Target sequence (an aldolase from Methylocystaceae, possibly a single domain of it): MFETRERAEEAKYVHQRDVAFHVRALRDRMFGRWAARLMGMRNEAVEHYARYLAVSDIDGDDGQLIMVVRENLADFGVVGHRASEGRLRRKLERFHDIARTHLGATP

Starting binder (a 117-residue nanobody, numbered sequentially along the chain): QVQLAESGGGLVQPGGSLRLSCSASGGFESIKYVGWYRQAPGKQRELVASIIRGYIIFTNYADSVKGRFTISRDNVEKRVYLEMNNLKPEDTAVYYCNAVYLTTEYWGQGTQVTVSS

The two are predicted to dock like this:
Amino acid sequence: MFETRERAEEAKYVHQRDVAFHVRALRDRMFGRWAARLMGMRNEAVEHYARYLAVSDIDGDDGQLIMVVRENLADFGVVGHRASEGRLRRKLERFHDIARTHLGATP
Amino acid sequence: QVQLAESGGGLVQPGGSLRLSCSASGGFESIKYVGWYRQAPGKQRELVASIIRGYIIFTNYADSVKGRFTISRDNVEKRVYLEMNNLKPEDTAVYYCNAVYLTTEYWGQGTQVTVSS
């Protein structure tokens, strides 16, 4: 009984971390699609950038992710207020909420 | 304004190889995204392969060409290449180079690839 309850609690924690990983991946893809469109990408190029960005988010560090996107935006000539850290952070947070709702609400 | 030019198309037998080349009239160093698209008569244009050069180099391929096509970028020659091996009749299409420079999308005029026995 005690060992079974302990295993169930461990399985729950592992599942919760798996969900969080998938939420982050979906968030990064949505964030990447938004950024790609700002950079002037269209069609399949948008999805290609989104996958590139998700792969680039190895450490799960949002500050680093934002810095990568800012560097990419600058490479494409998108600078100033359109590419501010504050704007990017707010967009990332909004996509995180959307991704959490999308994946967390799924039965 | 940037102008893209494709070269290397032609007629080839099934199983053959071709190498397409894309060059830009200027600003190659500022072009970070390049894609190869193709369009067969009566079909929608589709992405074949693409390359992003930024923090890391990332390539992507359509499933129908994986293992047969390779996209690469040569900064010395200032060209992006599409190496096409083991060509099949269904690869017959006009191939277009696509690039984004300073948030503006550019397309080449296209080069015909015909795979026929």

The site was mostly helical. The binder's CDR2 lay against target His48, Tyr49, Arg51 and Tyr52, while CDR1 and CDR3 met a patch including target Met39, Met41 and Phe76. All structures and binding effects described here were computed, not measured. Each round mutated the best binder so far, called the incumbent.

With Tyr33→Ser and Ser50→Gly in place in round 1, predicted binding was far weaker than for the starting binder, and no reliable pose emerged. Tyr33 in CDR1 had packed against target Met41, Ala45, His48 and Phe76, and Ser50 in CDR2 had hydrogen-bonded to that same histidine. Removing the ring and the hydroxyl could each have mattered.

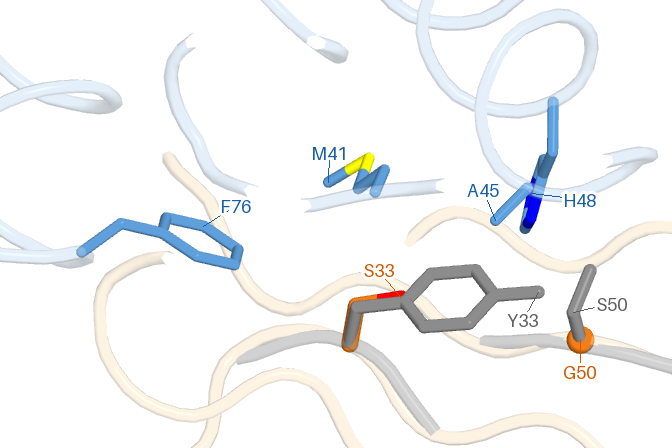
Tyr33→Ser and Ser50→Gly laid onto the earlier pose near target Met41, Ala45, His48 and Phe76, with old side chains gray, new ones orange and target residues blue. Throughout, dashed lines are the polar contacts of just the one model drawn; the discussion ignores those that don't recur across predictions.

In round 2, Ile56→Asn shifted predicted binding unfavorably. The CDR2 isoleucine had rested on target Tyr52. The variant's placement was uncertain, but a polar amide probably made a poorer partner for that ring.

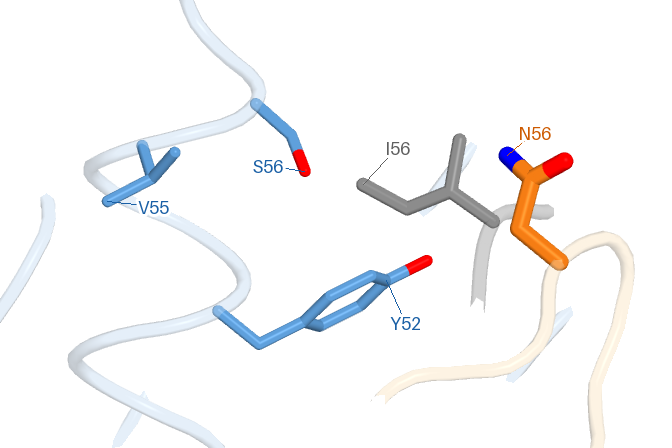
Ile56→Asn near target Tyr52, Val55 and Ser56.

The CDR2 substitutions of round 3, Gly54→Tyr and Phe58→Val, reduced predicted affinity and left no dependable pose. Gly54 had only grazed target Tyr52, whereas Phe58 had covered target His48, Arg51 and Tyr52. Added bulk at one position or lost surface at the other could have been responsible.

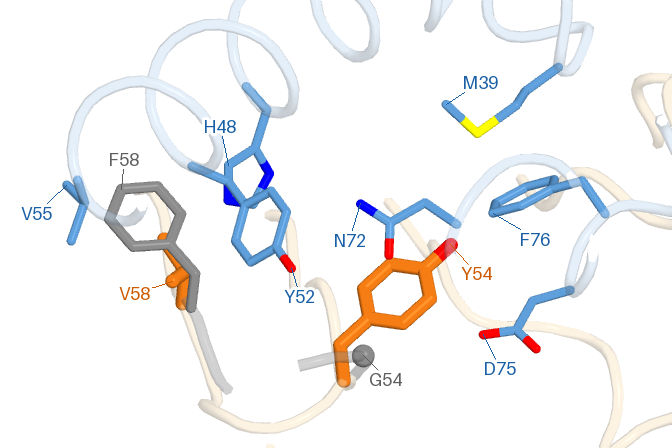
Gly54→Tyr and Phe58→Val with target residues including His48, Tyr52 and Val55.

In round 4, Tyr55→Arg boosted modelled binding, and the variant became the incumbent. The CDR2 tyrosine had made a backbone hydrogen bond to target Tyr52. Arginine formed a salt bridge with target Glu71, suggesting that a long, positive side chain suited this acidic spot.

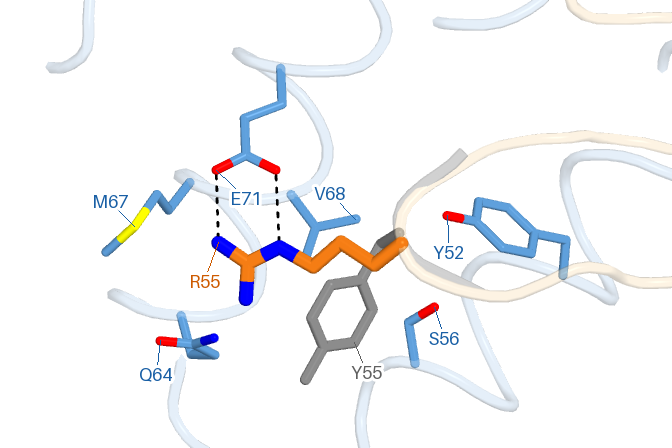
Tyr55→Arg near target Tyr52, Val68 and Glu71.

For Val100→Ile in round 5, predicted affinity improved, and the mutation was carried forward. This CDR3 position kept its packing on target Met41 and Phe76 but lost target Gly40. Binder Tyr33 also parted from target Met41, and binder Glu105 from target Arg42. The larger side chain may have filled the hydrophobic patch better, although the contacts alone did not explain the gain.

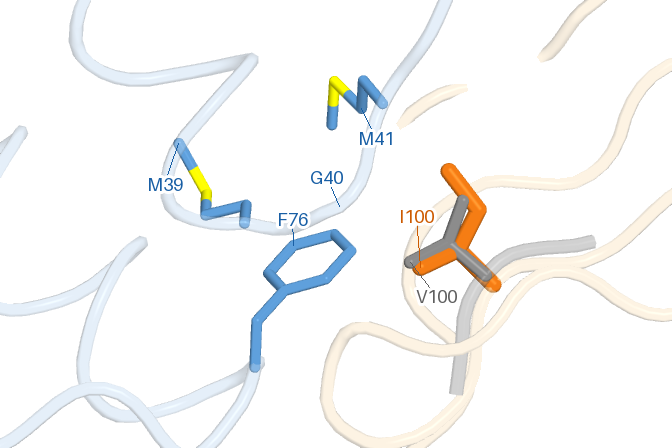
Val100→Ile near target Met39, Gly40, Met41 and Phe76.

Arg55→Asn, in round 6, appeared to hurt predicted binding. In the incumbent, Arg55 combined its salt bridge with packing on target Val68 and a backbone hydrogen bond to target Tyr52. Asparagine offered only a hydrogen bond to target Glu71, and binder Phe58 lost its backbone hydrogen bond to target His48. A short, neutral side chain apparently could not replace arginine's reach and charge.

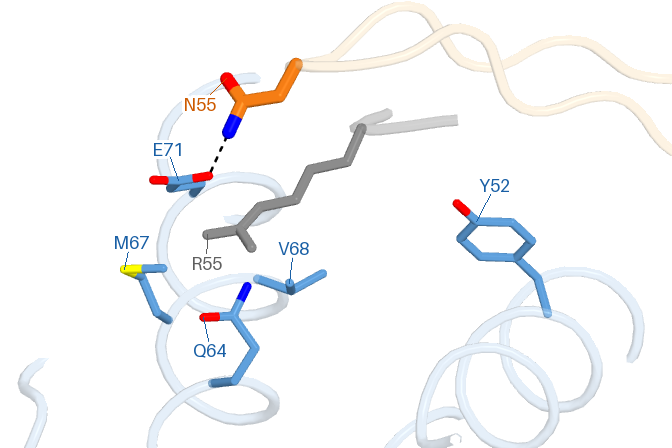
Arg55→Asn near target Tyr52, Val68 and Glu71.

With Lys32→Tyr in round 7, computed binding was far weaker than for the incumbent. The CDR1 lysine had packed against target Asp75 and Phe76, and the variant could not be placed with confidence. A flexible, positive chain may have suited the neighboring aspartate better than a rigid ring.

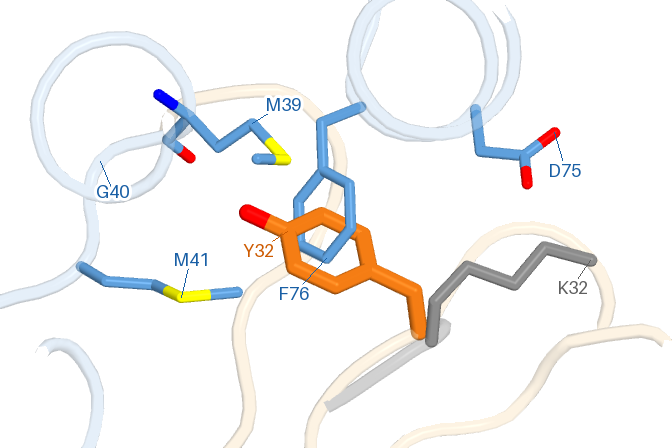
Lys32→Tyr laid onto the earlier pose, near target Asp75 and Phe76.

In round 8, Thr103→Ser moved predicted binding in an unfavorable direction. Serine preserved this CDR3 position's backbone-to-backbone hydrogen bond with target Phe76 and added another bond to that backbone, but lost the packing on target Met39. Threonine's methyl group therefore seemed worth more than the extra hydrogen bond.

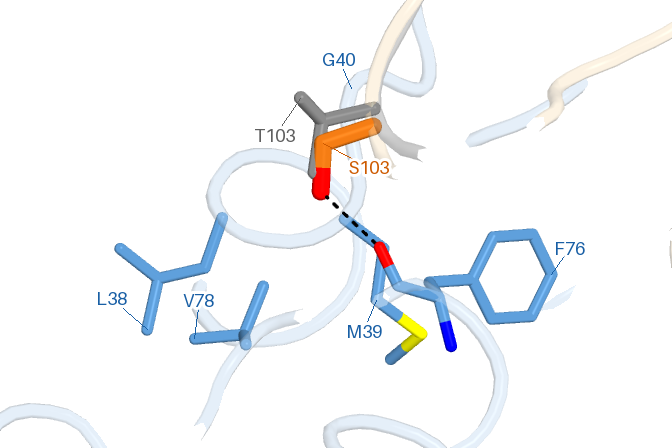
Thr103→Ser near target Met39 and Phe76.

The Arg55→Asp substitution of round 9 greatly reduced predicted affinity. It replaced arginine's contacts with a negative charge close to target Glu71. Binder Ile56 also left target Tyr52, and binder Phe58 lost its backbone bond to target His48. Repulsion plausibly explained why aspartate fared worse than the similarly sized asparagine.

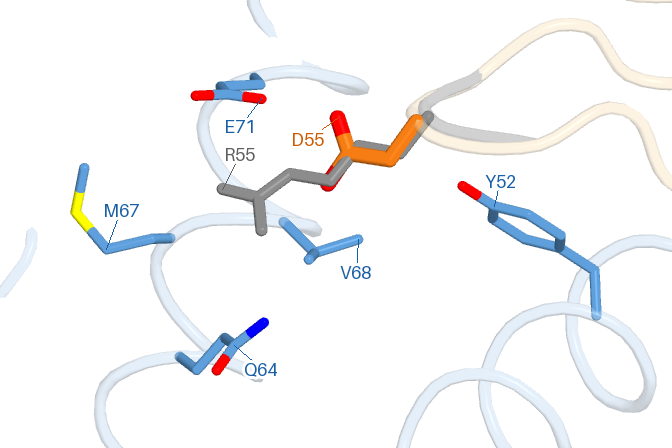
Arg55→Asp near target Tyr52, Val68 and Glu71.

In round 10, Phe58→Leu with Thr103→Tyr sharply reduced modelled binding and yielded no trustworthy pose. The pair removed the ring lying on target His48, Arg51, Tyr52 and Val55, and introduced a bulky one where threonine had met target Met39 and Phe76. Their separate effects were unresolved.

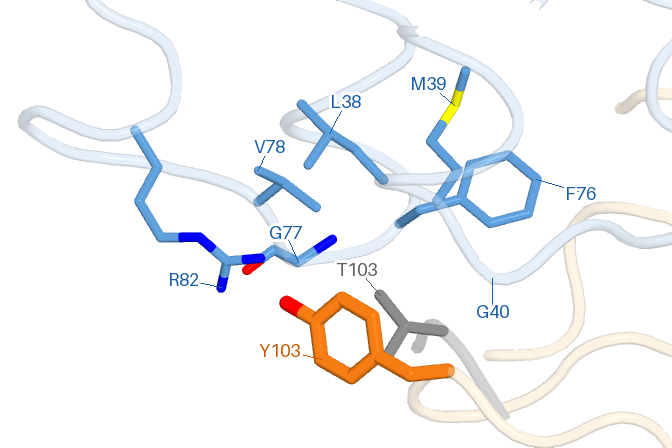
Thr103→Tyr with target residues including Met39, Phe76 and Val78.

For Ile51→Tyr with Arg55→Ser in round 11, predicted affinity was severely compromised. Position 51 in CDR2 went from brushing target His48 to having no steady contact. Ser55 made a backbone hydrogen bond to target Asp75 in place of arginine's interactions. Binder Ile52 lost target Tyr52, while binder Ile100 regained target Gly40. The missing salt bridge probably contributed, though neither mutation was tested alone.

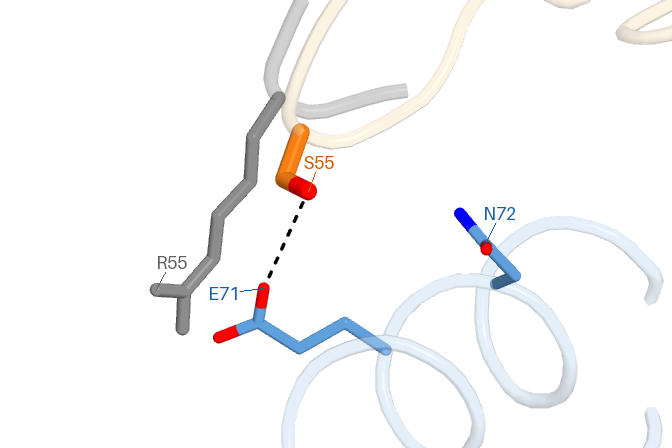
Arg55→Ser near target Glu71 and Asn72, with the old binder laid onto the new pose.

Ser50→Val with Leu102→Asp, in round 12, appeared to hurt predicted binding badly, and the pose was unreliable. Valine could not reproduce serine's side-chain hydrogen bond to target His48. In CDR3, aspartate brought negative charge where leucine had lightly touched target Asp75, Phe76 and Gly77. Either change might have been costly.

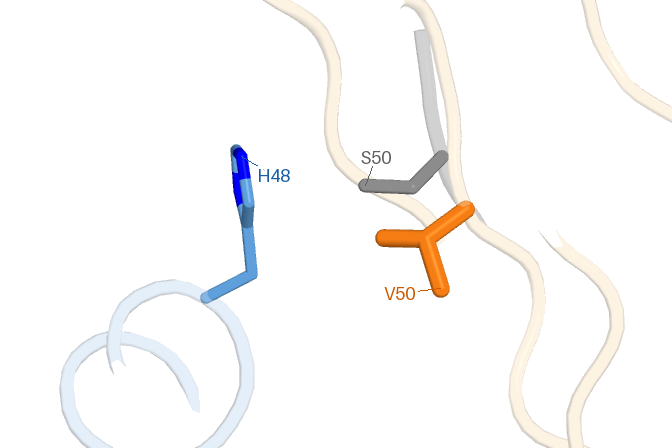
Ser50→Val beside target His48.

With Gly54→Asn and Phe58→Met in round 13, predicted binding fell far below the incumbent's. Unlike the glycine, Asn54 packed on and hydrogen-bonded to target Tyr52. Met58, however, kept only target Arg51 and Tyr52, losing His48 and Val55. Binder Arg55 also lost its contacts with target Tyr52 and Val68, so the new bond may have come at the expense of the loop's overall fit.

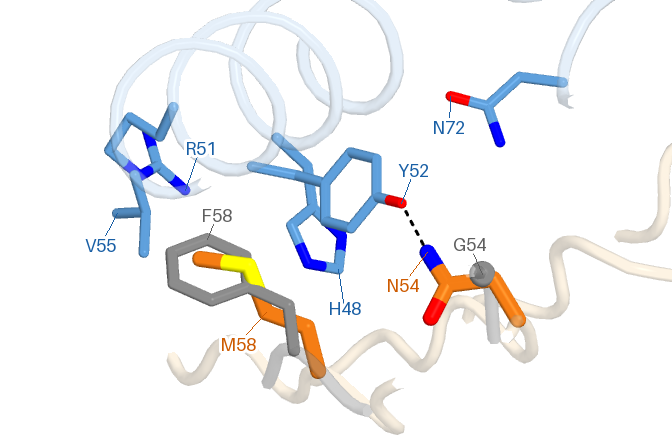
Gly54→Asn and Phe58→Met near target His48, Arg51, Tyr52, Val55 and Asn72.

In round 14, Phe58→Ile shifted computed binding strongly for the worse. Isoleucine retained the backbone bond to target His48 and the packing on target Tyr52 and Val55, but no longer packed on target His48 or Arg51. Binder Ile100 picked up target Gly40. This single mutation suggested that position 58 needed a broad, flat ring, consistent with the paired valine, leucine and methionine variants.

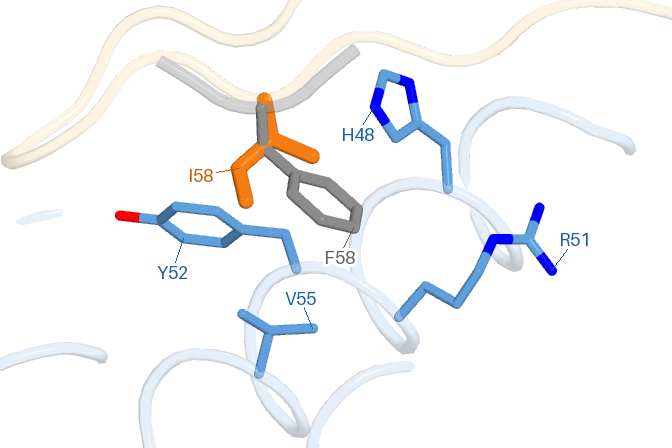
Phe58→Ile near target His48, Arg51, Tyr52 and Val55.

The Ser30→Asn and Arg55→Phe substitutions of round 15 greatly lowered predicted affinity. Position 30 in CDR1 remained in marginal contact with target Asp75, and Phe55 merely packed against target Glu71. Binder Tyr33 and Ser50 gained packing on target Met41 and His48, respectively, while binder Phe58 lost its backbone bond. Loss of the salt bridge was a likely factor, although the pairing prevented firm attribution.

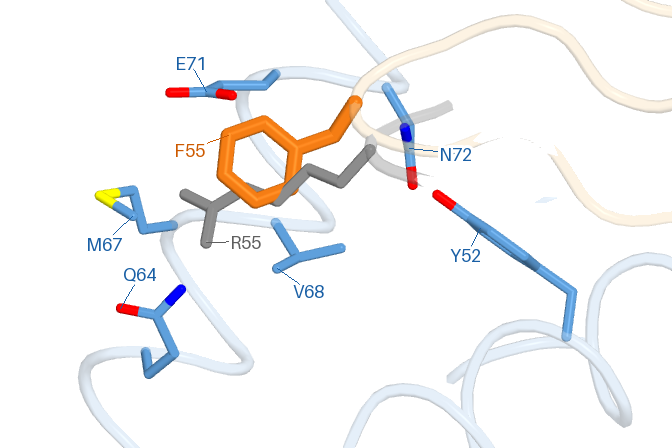
Arg55→Phe near target Tyr52, Val68 and Glu71.

In round 16, Ile52→Phe with Leu102→Arg greatly boosted modelled binding, and both mutations entered the incumbent. The CDR2 isoleucine had packed on target His48, Tyr49 and Tyr52. Phenylalanine kept these and also reached target Met41, Asn72 and Phe76, whereas Arg102 only skimmed target Phe76. Binder Ile100 regained target Gly40, but binder Tyr33 lost its packing on target Phe76 and binder Thr103 its backbone bond to that residue. The contacts suggested that the new ring filled a largely aromatic pocket, but its contribution was not separated from the arginine's.

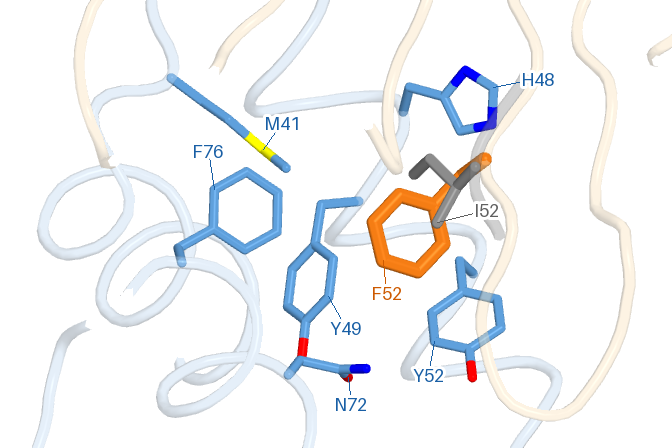
Ile52→Phe among target Met41, His48, Tyr49, Tyr52, Asn72 and Phe76.

For Ile51→Val in round 17, predicted affinity was essentially unaltered, and the incumbent was retained. Both side chains made only glancing contact with target His48, so the interface presumably depended little on the missing carbon.

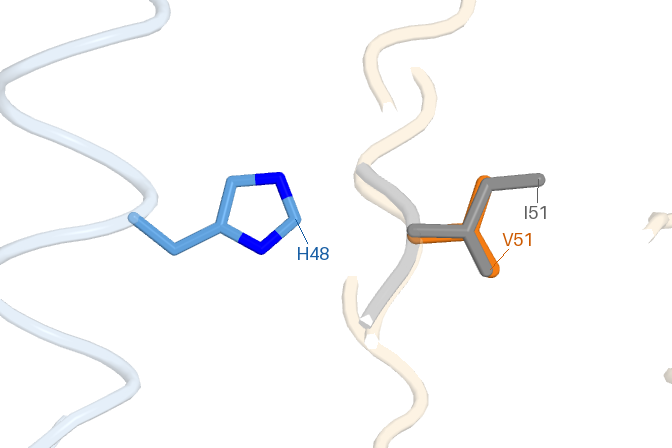
Ile51→Val beside target His48.

The best design overall came from round 16 and carried Ile52→Phe, Tyr55→Arg, Val100→Ile and Leu102→Arg. Its predicted binding was far stronger than that of the starting binder, and its interface was modelled with confidence.

Final binder: QVQLAESGGGLVQPGGSLRLSCSASGGFESIKYVGWYRQAPGKQRELVASIFRGRIIFTNYADSVKGRFTISRDNVEKRVYLEMNNLKPEDTAVYYCNAIYRTTEYWGQGTQVTVSS

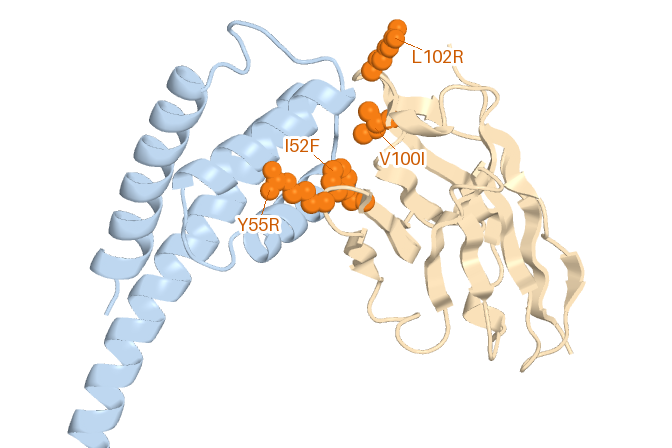
The final complex, with the target pale blue, the binder pale orange and side chains that differ from the start shown as orange spheres.

Overall, the predictions favored a nonpolar, aromatic core flanked by matched charge. In the binder's CDR2, this meant Phe58 over target His48, Arg51 and Tyr52, hydrophobic Ile56 on target Tyr52, and long, positive Arg55 beside target Glu71. Phe52, spanning target Tyr49 to Phe76, was favored together with Arg102. Elsewhere, the predictions preferred binder Ile100 on target Met41 and Phe76, methyl-bearing Thr103 on target Met39, and Lys32 near target Asp75. On evidence from paired mutations only, they also supported keeping binder Tyr33 and the Ser50 hydroxyl at target His48, and glycine at binder position 54. They argued against an acidic or short neutral residue at binder position 55, an aliphatic residue at 58, tyrosine at 32, and trading nonpolar packing for polar groups at 56 or 103.